A binding site that mixes positive charges with aromatic and aliphatic side chains poses an awkward chemical problem. A partner must shed water to fit against it, and each polar group it buries needs a new hydrogen bond or counter-charge in return. The site here belonged to an RNA 2',3'-cyclic phosphodiesterase from an unclassified Shewanella, and the binder was a three-helix miniprotein of 67 residues. All structures were models, and all effects on binding were computed from them, not measured.

Target sequence: MTKNHHKRCFIAIALSESNRTQLSQYQQQLMPHLSIQVSAVKRENLHLTAAFLGKISSDQMLQIDRYITEQHFSAFEQPLQQLAYWPKAKVLCIQGDVEKALAHIAHSLKLMTSHLNLYQTQHEFRPHISLFRAVSEPAALIDKLPALTEAINTKARHLTLYESISSTQGLIYKPLQQWPLQP

Starting binder: MEDEFYLYELFDLIVEVYFRMKKSGKFTPEELEKFDRLKDEVVDDPDDEEEVFEEFMEFFKKFEESQ

Co-folded model of the target and the binder:
Amino acid sequence: MTKNHHKRCFIAIALSESNRTQLSQYQQQLMPHLSIQVSAVKRENLHLTAAFLGKISSDQMLQIDRYITEQHFSAFEQPLQQLAYWPKAKVLCIQGDVEKALAHIAHSLKLMTSHLNLYQTQHEFRPHISLFRAVSEPAALIDKLPALTEAINTKARHLTLYESISSTQGLIYKPLQQWPLQP
Amino acid sequence: MEDEFYLYELFDLIVEVYFRMKKSGKFTPEELEKFDRLKDEVVDDPDDEEEVFEEFMEFFKKFEESQ
Repeated sequence: MTKNHHKRCFIAIALSESNRTQLSQYQQQLMPHLSIQVSAVKRENLHLTAAFLGKISSDQMLQIDRYITEQHFSAFEQPLQQLAYWPKAKVLCIQGDVEKALAHIAHSLKLMTSHLNLYQTQHEFRPHISLFRAVSEPAALIDKLPALTEAINTKARHLTLYESISSTQGLIYKPLQQWPLQP
Repeated sequence: MEDEFYLYELFDLIVEVYFRMKKSGKFTPEELEKFDRLKDEVVDDPDDEEEVFEEFMEFFKKFEESQ
């Protein structure tokens, strides 16, 4: 294990236990329709990413903390209901139309990454929660899967900075910092 | 790439596949090391997303064939 001066990080909305239970039940519903090689995202790893930061240093973490602490981000609810398959990423996820408060957060974090010379995404922000990885199926897969009958309504009260770690137990997201959203 | 978080999702996919390849015992240390370095390429060289994706797909095909 190499531990250098950089950590691979992202900022996300952690999910409530109620939402994790809903998603786990949906994963169980989907599993029989998928090949044996897929990997279900672990309950503790379910999340809604707001920004990917790439590798960041300790100094950059301080700059991120100052930036976010100076912002006025509102708490919100983000419904997600649309099952989607992203063939290049090999990801089966749920997504939705972005709510205004989350769009504001994503935009502000994109400006922050530009200011700090961090990873720069070129794509429009689309809120999603990944359910399965290593999904290697035809593009028409989505037409054969049961739909989610009720939206997963994520209630966002904090932003959390996570380190993404490849461990002997697989993928781990270690929380490094948290900021409350304003009521 | 058309997906906004494609590099994020690709990195996590690589980690998941690497873990399963290692656990299987069917891959040499040289194969595992080469695939492990791919994680760093995803983060260190985002402008070459398509090349990194193509390299990953070669390893992913080996993973699928081992199942």

Binder helix 1 lay across the target's strands, with Tyr8 against the target's Phe10 and Phe52, and Glu9 and Asp12 paired with its Arg133. Helix 2 reached target Lys55, and helix 3 ran past target Lys88 and Lys90. A script chose the mutations, applying each set to the incumbent, the best design at that point.

The first design combined F5E, Y8F, R20Q and F60I, and was predicted to bind worse than the start. In the binder's N-terminal loop, Glu5 gave up a phenyl ring's contact with target Thr49 and Phe125, though it hydrogen-bonded to His128. Phe8 lacked the hydroxyl that had reached target His47. Gln20 let go of target Gln37 and Ser39, and Ile60 left the patch formed by target Lys90, Ala134 and Ser136. Any of these losses could have mattered.

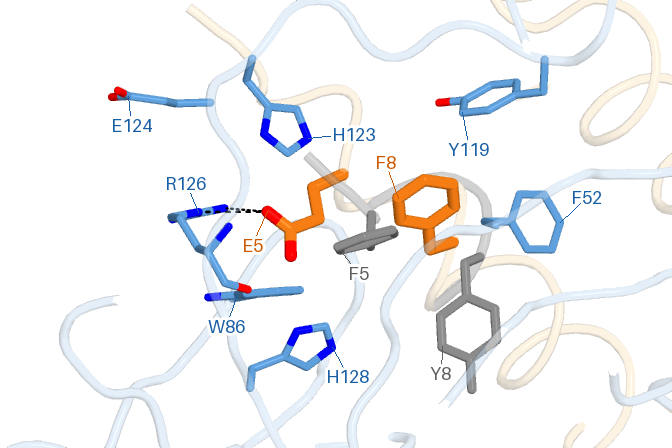
Y8F and F5E near target Phe52, Trp86, Tyr119 and His128, with old side chains in gray, new ones in orange and target residues in blue. Only one of the repeated predictions is pictured each time, with dashes for its possible hydrogen bonds; the discussion ignores those that don't recur across predictions.

Checked in silico, D12V with E64G looked like a downgrade. No reliable pose emerged, so only the old contacts offered clues. Binder Asp12 had formed salt bridges with target Arg8 and Arg133 and a hydrogen bond with Tyr173, none of which valine can make. In helix 3, Gly64 removed a side chain that had bonded to target Gln37 and Ser136.

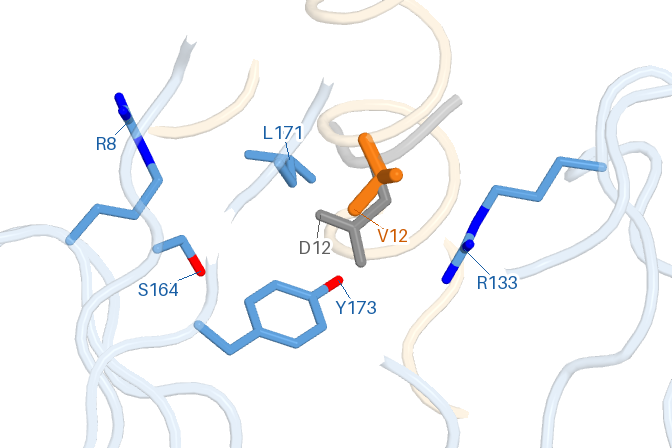
D12V with target Arg8, Arg133, Ser164, Leu171 and Tyr173.

M1L, D3E, Y8F and F63L together were a probable wash. Binder Phe8 again lost the bond to target His47, but stayed against Phe52 and kept its backbone bond to the target's Arg8. Leu1 lost a backbone bond to target His123, Glu3 settled against target Trp86, and Leu63 gave up a marginal contact. The tyrosine hydroxyl seemed dispensable, at least in this company.

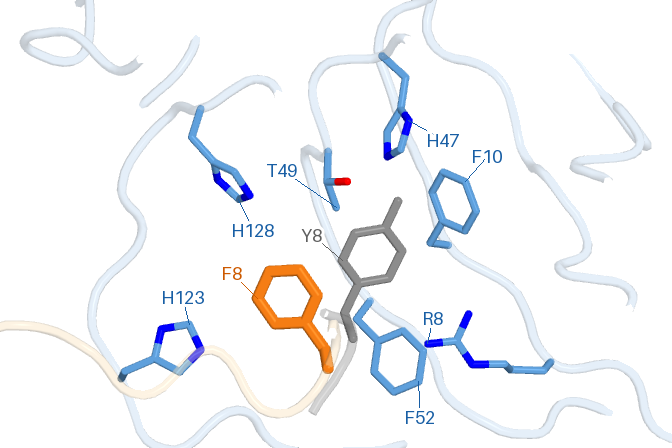
Y8F among target Phe10, His47, Thr49, Phe52 and His128.

With Y8F and F60Q, predicted binding deteriorated. Binder Phe8 now touched only target Phe52, while Gln60 kept target Lys90 but lost Ala134 and Ser136. Since Y8F had just been tolerated, suspicion fell on position 60, where a flexible amide may cover the surface less well than a flat ring.

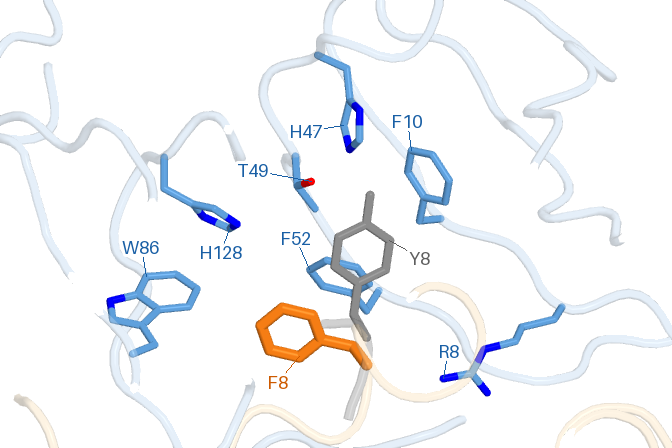
Y8F with target Arg8, Phe10, His47 and Phe52.

When M1Q, E4Q, F19S and F63T went in, modelled affinity fell. Binder Gln1 and Thr63 made no lasting contact, and Gln4 shifted toward target Trp86 and Arg126. In helix 1, Phe19 had covered the target loop from Thr168 to Gly170, which the small serine only grazed. That lost cover was one plausible cost.

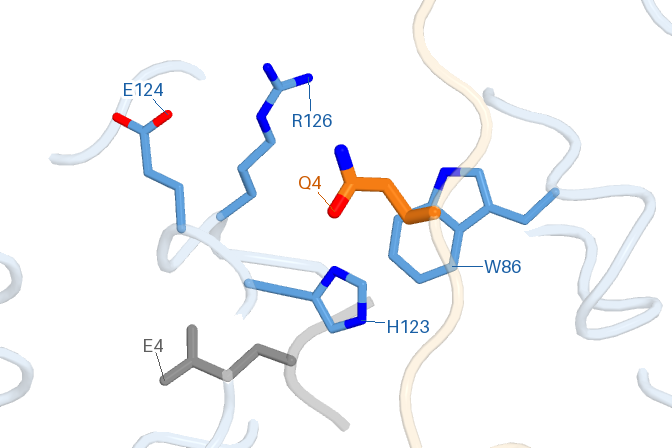
E4Q near target Trp86, His123 and Arg126, with the old binder laid onto the new pose.

The R20K and V43Y variant was predicted to bind better and became the incumbent. In helix 2, Val43 had simply rested against target Arg8, Gly54 and Lys55. Tyr43 lay along target Lys7 and Arg8 and hydrogen-bonded to the backbone of His6 and Arg8, as well as to Glu163. A tyrosine suits such a strand, offering both a broad face and a polar tip. Binder Lys20 stayed beside target Gln37 and Ser39 without arginine's hydrogen bonds, so V43Y seemed the likelier contributor.

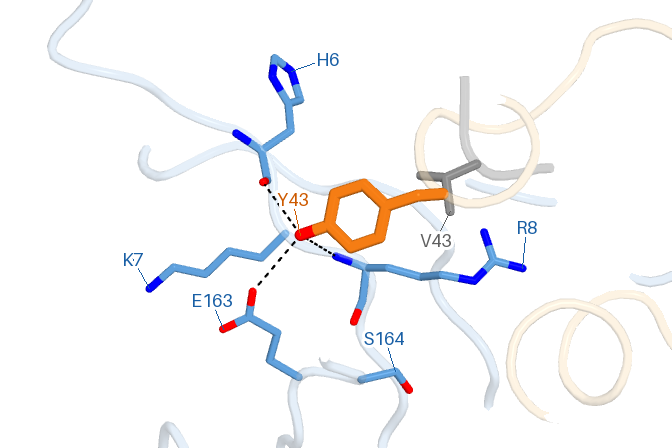
V43Y with target His6, Lys7, Arg8 and Glu163, the old binder laid onto the new pose.

The next design carried M1I, E9D, E49T and F60M, and its predicted binding was weaker than the incumbent's. The shorter binder Asp9 kept the salt bridge to target Arg133 but no longer reached His128 or Ser130. In helix 3, Thr49 lost its hold on target Tyr119, and Met60 merely brushed target Ser136. Binder Ile1 gained a backbone bond to target His123, apparently too little to compensate.

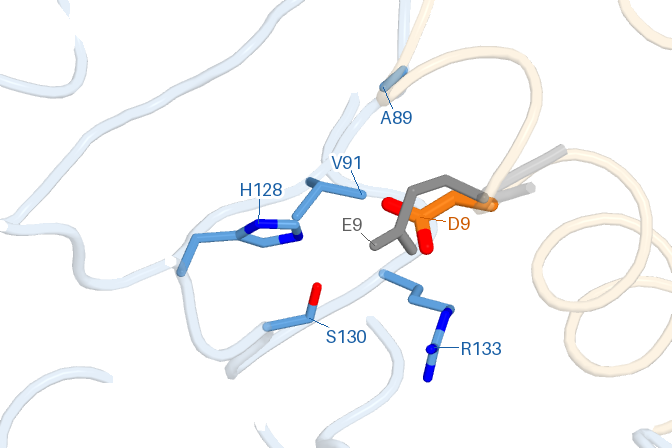
E9D with target Val91, His128, Ser130 and Arg133.

In silico, F5L with E9L looked like an upgrade, and both mutations were carried forward. Binder Leu5 made the same contacts as the phenylalanine before it. Leu9 abandoned glutamate's whole polar network with target His128, Ser130 and Arg133, and leaned instead on Trp86 and Ala89. Those bonds may scarcely have repaid the cost of stripping water from a carboxylate, whereas leucine is cheap to bury. This also cast doubt on lost hydrogen bonds as the explanation for the E9D design.

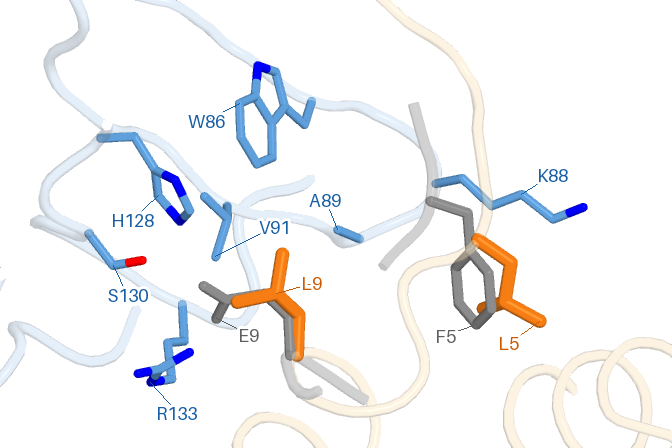
E9L and F5L near target Trp86, Lys88, Ala89, His128 and Arg133.

Y6D, Y8K, F19Y and D47E made a probable improvement, and this design took over as incumbent. Binder Tyr8 had by then been resting on target Phe52 and His128. Lys8 laid its chain along target Phe10, Thr49 and Phe52 and hydrogen-bonded to His47, despite the like charge of Arg133 nearby. Binder Asp6 traded contacts with target Trp86 and Arg126 for a hydrogen bond to His123, and Tyr19 used its new hydroxyl to reach target Ser166. Binder Glu47 stayed off the interface. No one mutation could be given the credit.

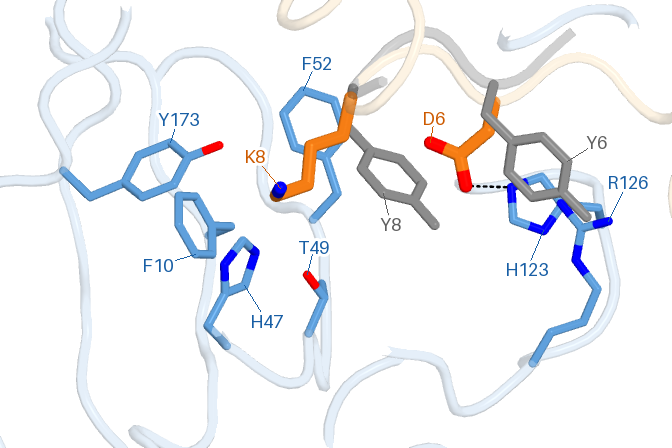
Y8K and Y6D with target Phe10, His47, Thr49, Phe52 and His123.

After Y18I and F63W, computed binding worsened. Neither side chain at binder position 18 engaged the target, and Trp63, late in helix 3, met target Gln37 just as phenylalanine had. Elsewhere, binder Asp6 and Tyr19 lost their hydrogen bonds, but the mutated sites themselves offered no explanation.

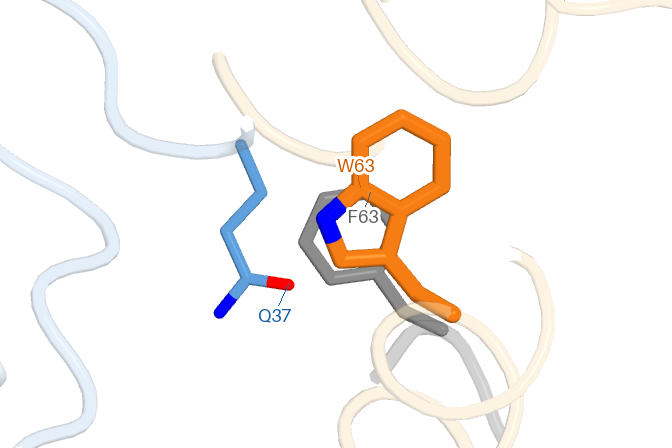
F63W beside target Gln37.

When F63W went in with L38I, predicted affinity dropped. Binder position 38, in helix 2, remained out of contact, and the larger ring at 63 found nothing beyond target Gln37. The same distant hydrogen bonds vanished, along with one from binder Asp45 to the backbone of target Lys55. A change in the binder's own packing was possible, but unproven.

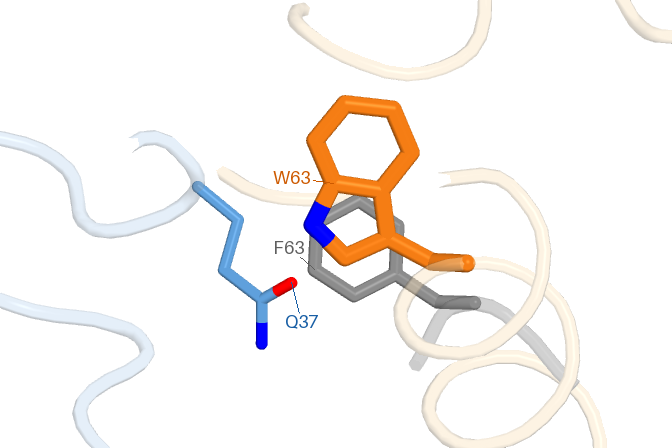
F63W and target Gln37 in the design that also carried L38I.

The K8E, L9E, D12E and K20Q variant was expected to bind far worse and was dropped. Binder Glu8 retained only target Phe52, losing Phe10, Thr49 and His47. Glu9 recovered its old polar network, while the longer Glu12 lost its salt bridge to target Arg133, and Gln20 hardly reached target Ser39. Crowding carboxylates together on helix 1 probably brought mutual repulsion and a steep desolvation cost, even opposite a basic surface.

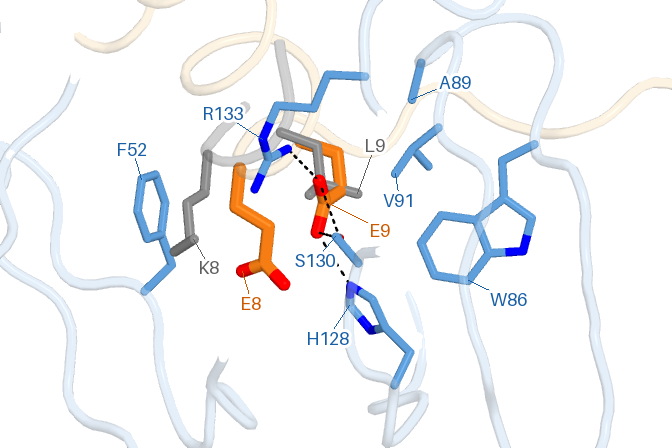
K8E and L9E with target Phe52, Trp86, His128, Ser130 and Arg133.

For D6F, L13F, E16P and E50M, the prediction was much weaker binding, with no trustworthy pose. Binder Asp6 and Glu16 had hydrogen-bonded to target His123 and Ser39, and Glu50 had paired with target Lys88; the replacement side chains could do none of this. Phenylalanine may also have been too bulky where Leu13 had fitted against target Lys90 and Ala134, and a proline inside helix 1 probably distorted it.

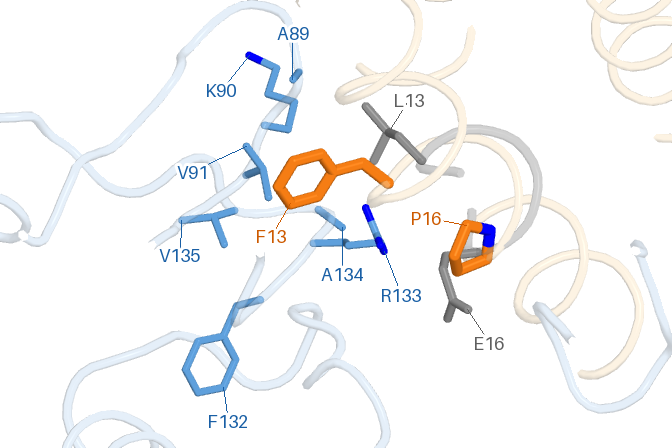
L13F and E16P near target Lys90, Arg133 and Ala134, with the variant laid onto the earlier design's pose.

Modelling E58K with F63W suggested a downgrade. Binder position 58, in helix 3, did not engage the target with either charge, and Trp63 only skimmed target Gln37. Binder Asp6 and Leu7 lost their hydrogen bonds to target His123 and Arg8, for reasons the contacts left unclear.

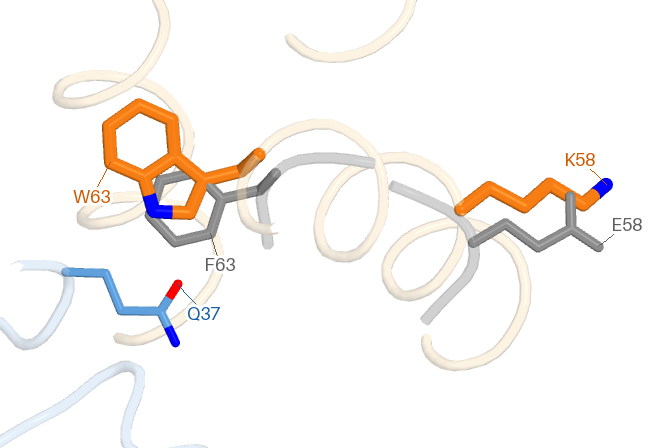
F63W and E58K, with target Gln37.

L7P with F63W was a probable wash, so the incumbent stayed. Binder Pro7 kept leucine's contacts with target Phe52 and Tyr119 but lost the backbone bond to Arg8. It sat at the start of helix 1, where proline is usually well tolerated. Trp63 again added little. The hydrogen bonds from binder Asp6 and Tyr19 disappeared here too, a warning against blaming the earlier setbacks on their loss alone.

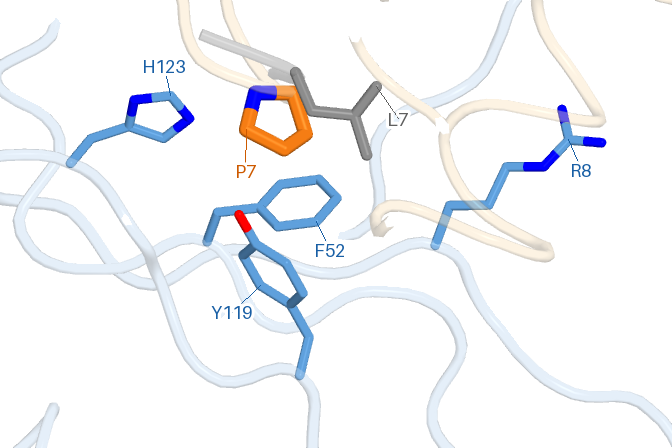
L7P with target Arg8, Phe52, Tyr119 and His123.

With D6N, E16Y, D44W and F60N, predicted binding deteriorated sharply, and the binder could not be placed with confidence. The mutations removed the acids that had met target His123, Ser39 and Lys55, including binder Asp44's salt bridge. They also replaced the ring at position 60 with a small amide. The damage could not be apportioned.

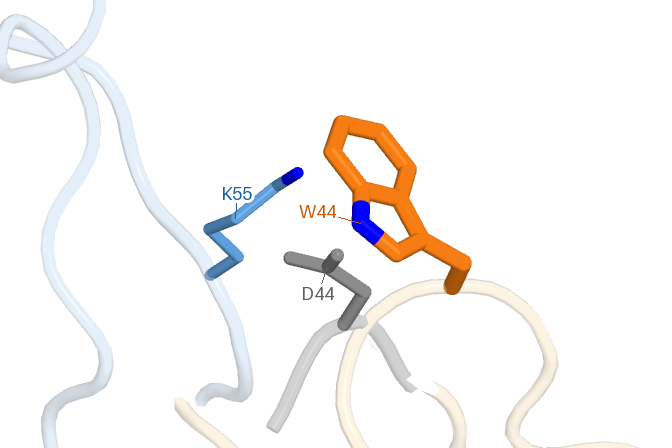
D44W beside target Lys55, with the variant laid onto the earlier design's pose.

When Y43V and F60L were introduced, modelled affinity fell steeply. Binder Val43 touched target Arg8 and Lys55 but lost the backbone bond to Arg8, and Leu60 reached target Lys90 without covering Ala134 or Ser136. Both results fitted the earlier hints that these positions preferred aromatic rings, though their separate shares remained unknown.

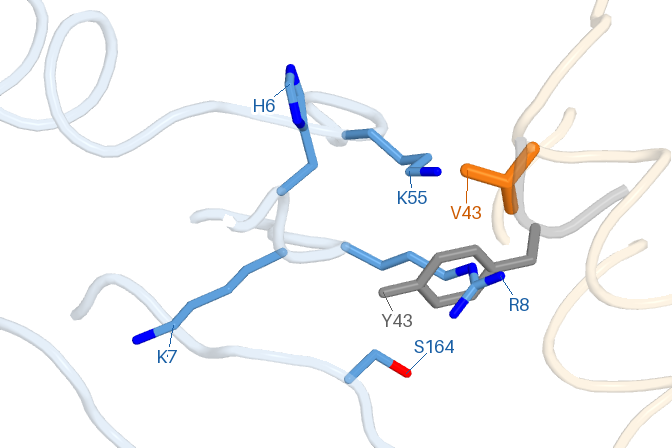
Y43V with target His6, Lys7, Arg8 and Lys55.

The best design overall was therefore the ninth, which carried F5L, Y6D, Y8K, E9L, F19Y, R20K, V43Y and D47E. It had a confidently modelled interface and was predicted to bind far better than the start.

Final binder: MEDELDLKLLFDLIVEVYYKMKKSGKFTPEELEKFDRLKDEVYDDPEDEEEVFEEFMEFFKKFEESQ

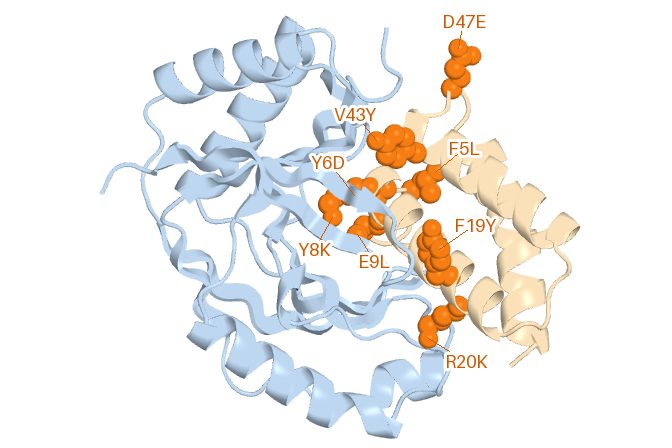
The final complex, with the target in pale blue, the binder in pale orange and side chains that differ from the start as orange spheres.

The predictions favored a binder whose helix 1 carried the centre of the interface with mixed chemistry. That meant Lys8 reaching past target Phe10 and Phe52 to His47, a nonpolar Leu9 against target Trp86 and Ala89, and a short acid, Asp12, at target Arg133 and Tyr173. Binder Leu13 fitted beside target Lys90 and Ala134, and Tyr19 lay against the target's Ser166 to Thr168. On the flanks, they favored Tyr43 along target Arg8 and Phe60 over target Lys90, Ala134 and Ser136, with binder Asp44 and Glu50 kept opposite target Lys55 and Lys88.

They disfavored clustered glutamates at binder positions 8, 9 and 12, proline in the middle of helix 1, and giving up the rings at 43 or 60, while tryptophan at 63 showed no benefit. Every mutation was tested alongside others, so each of these preferences remained an inference.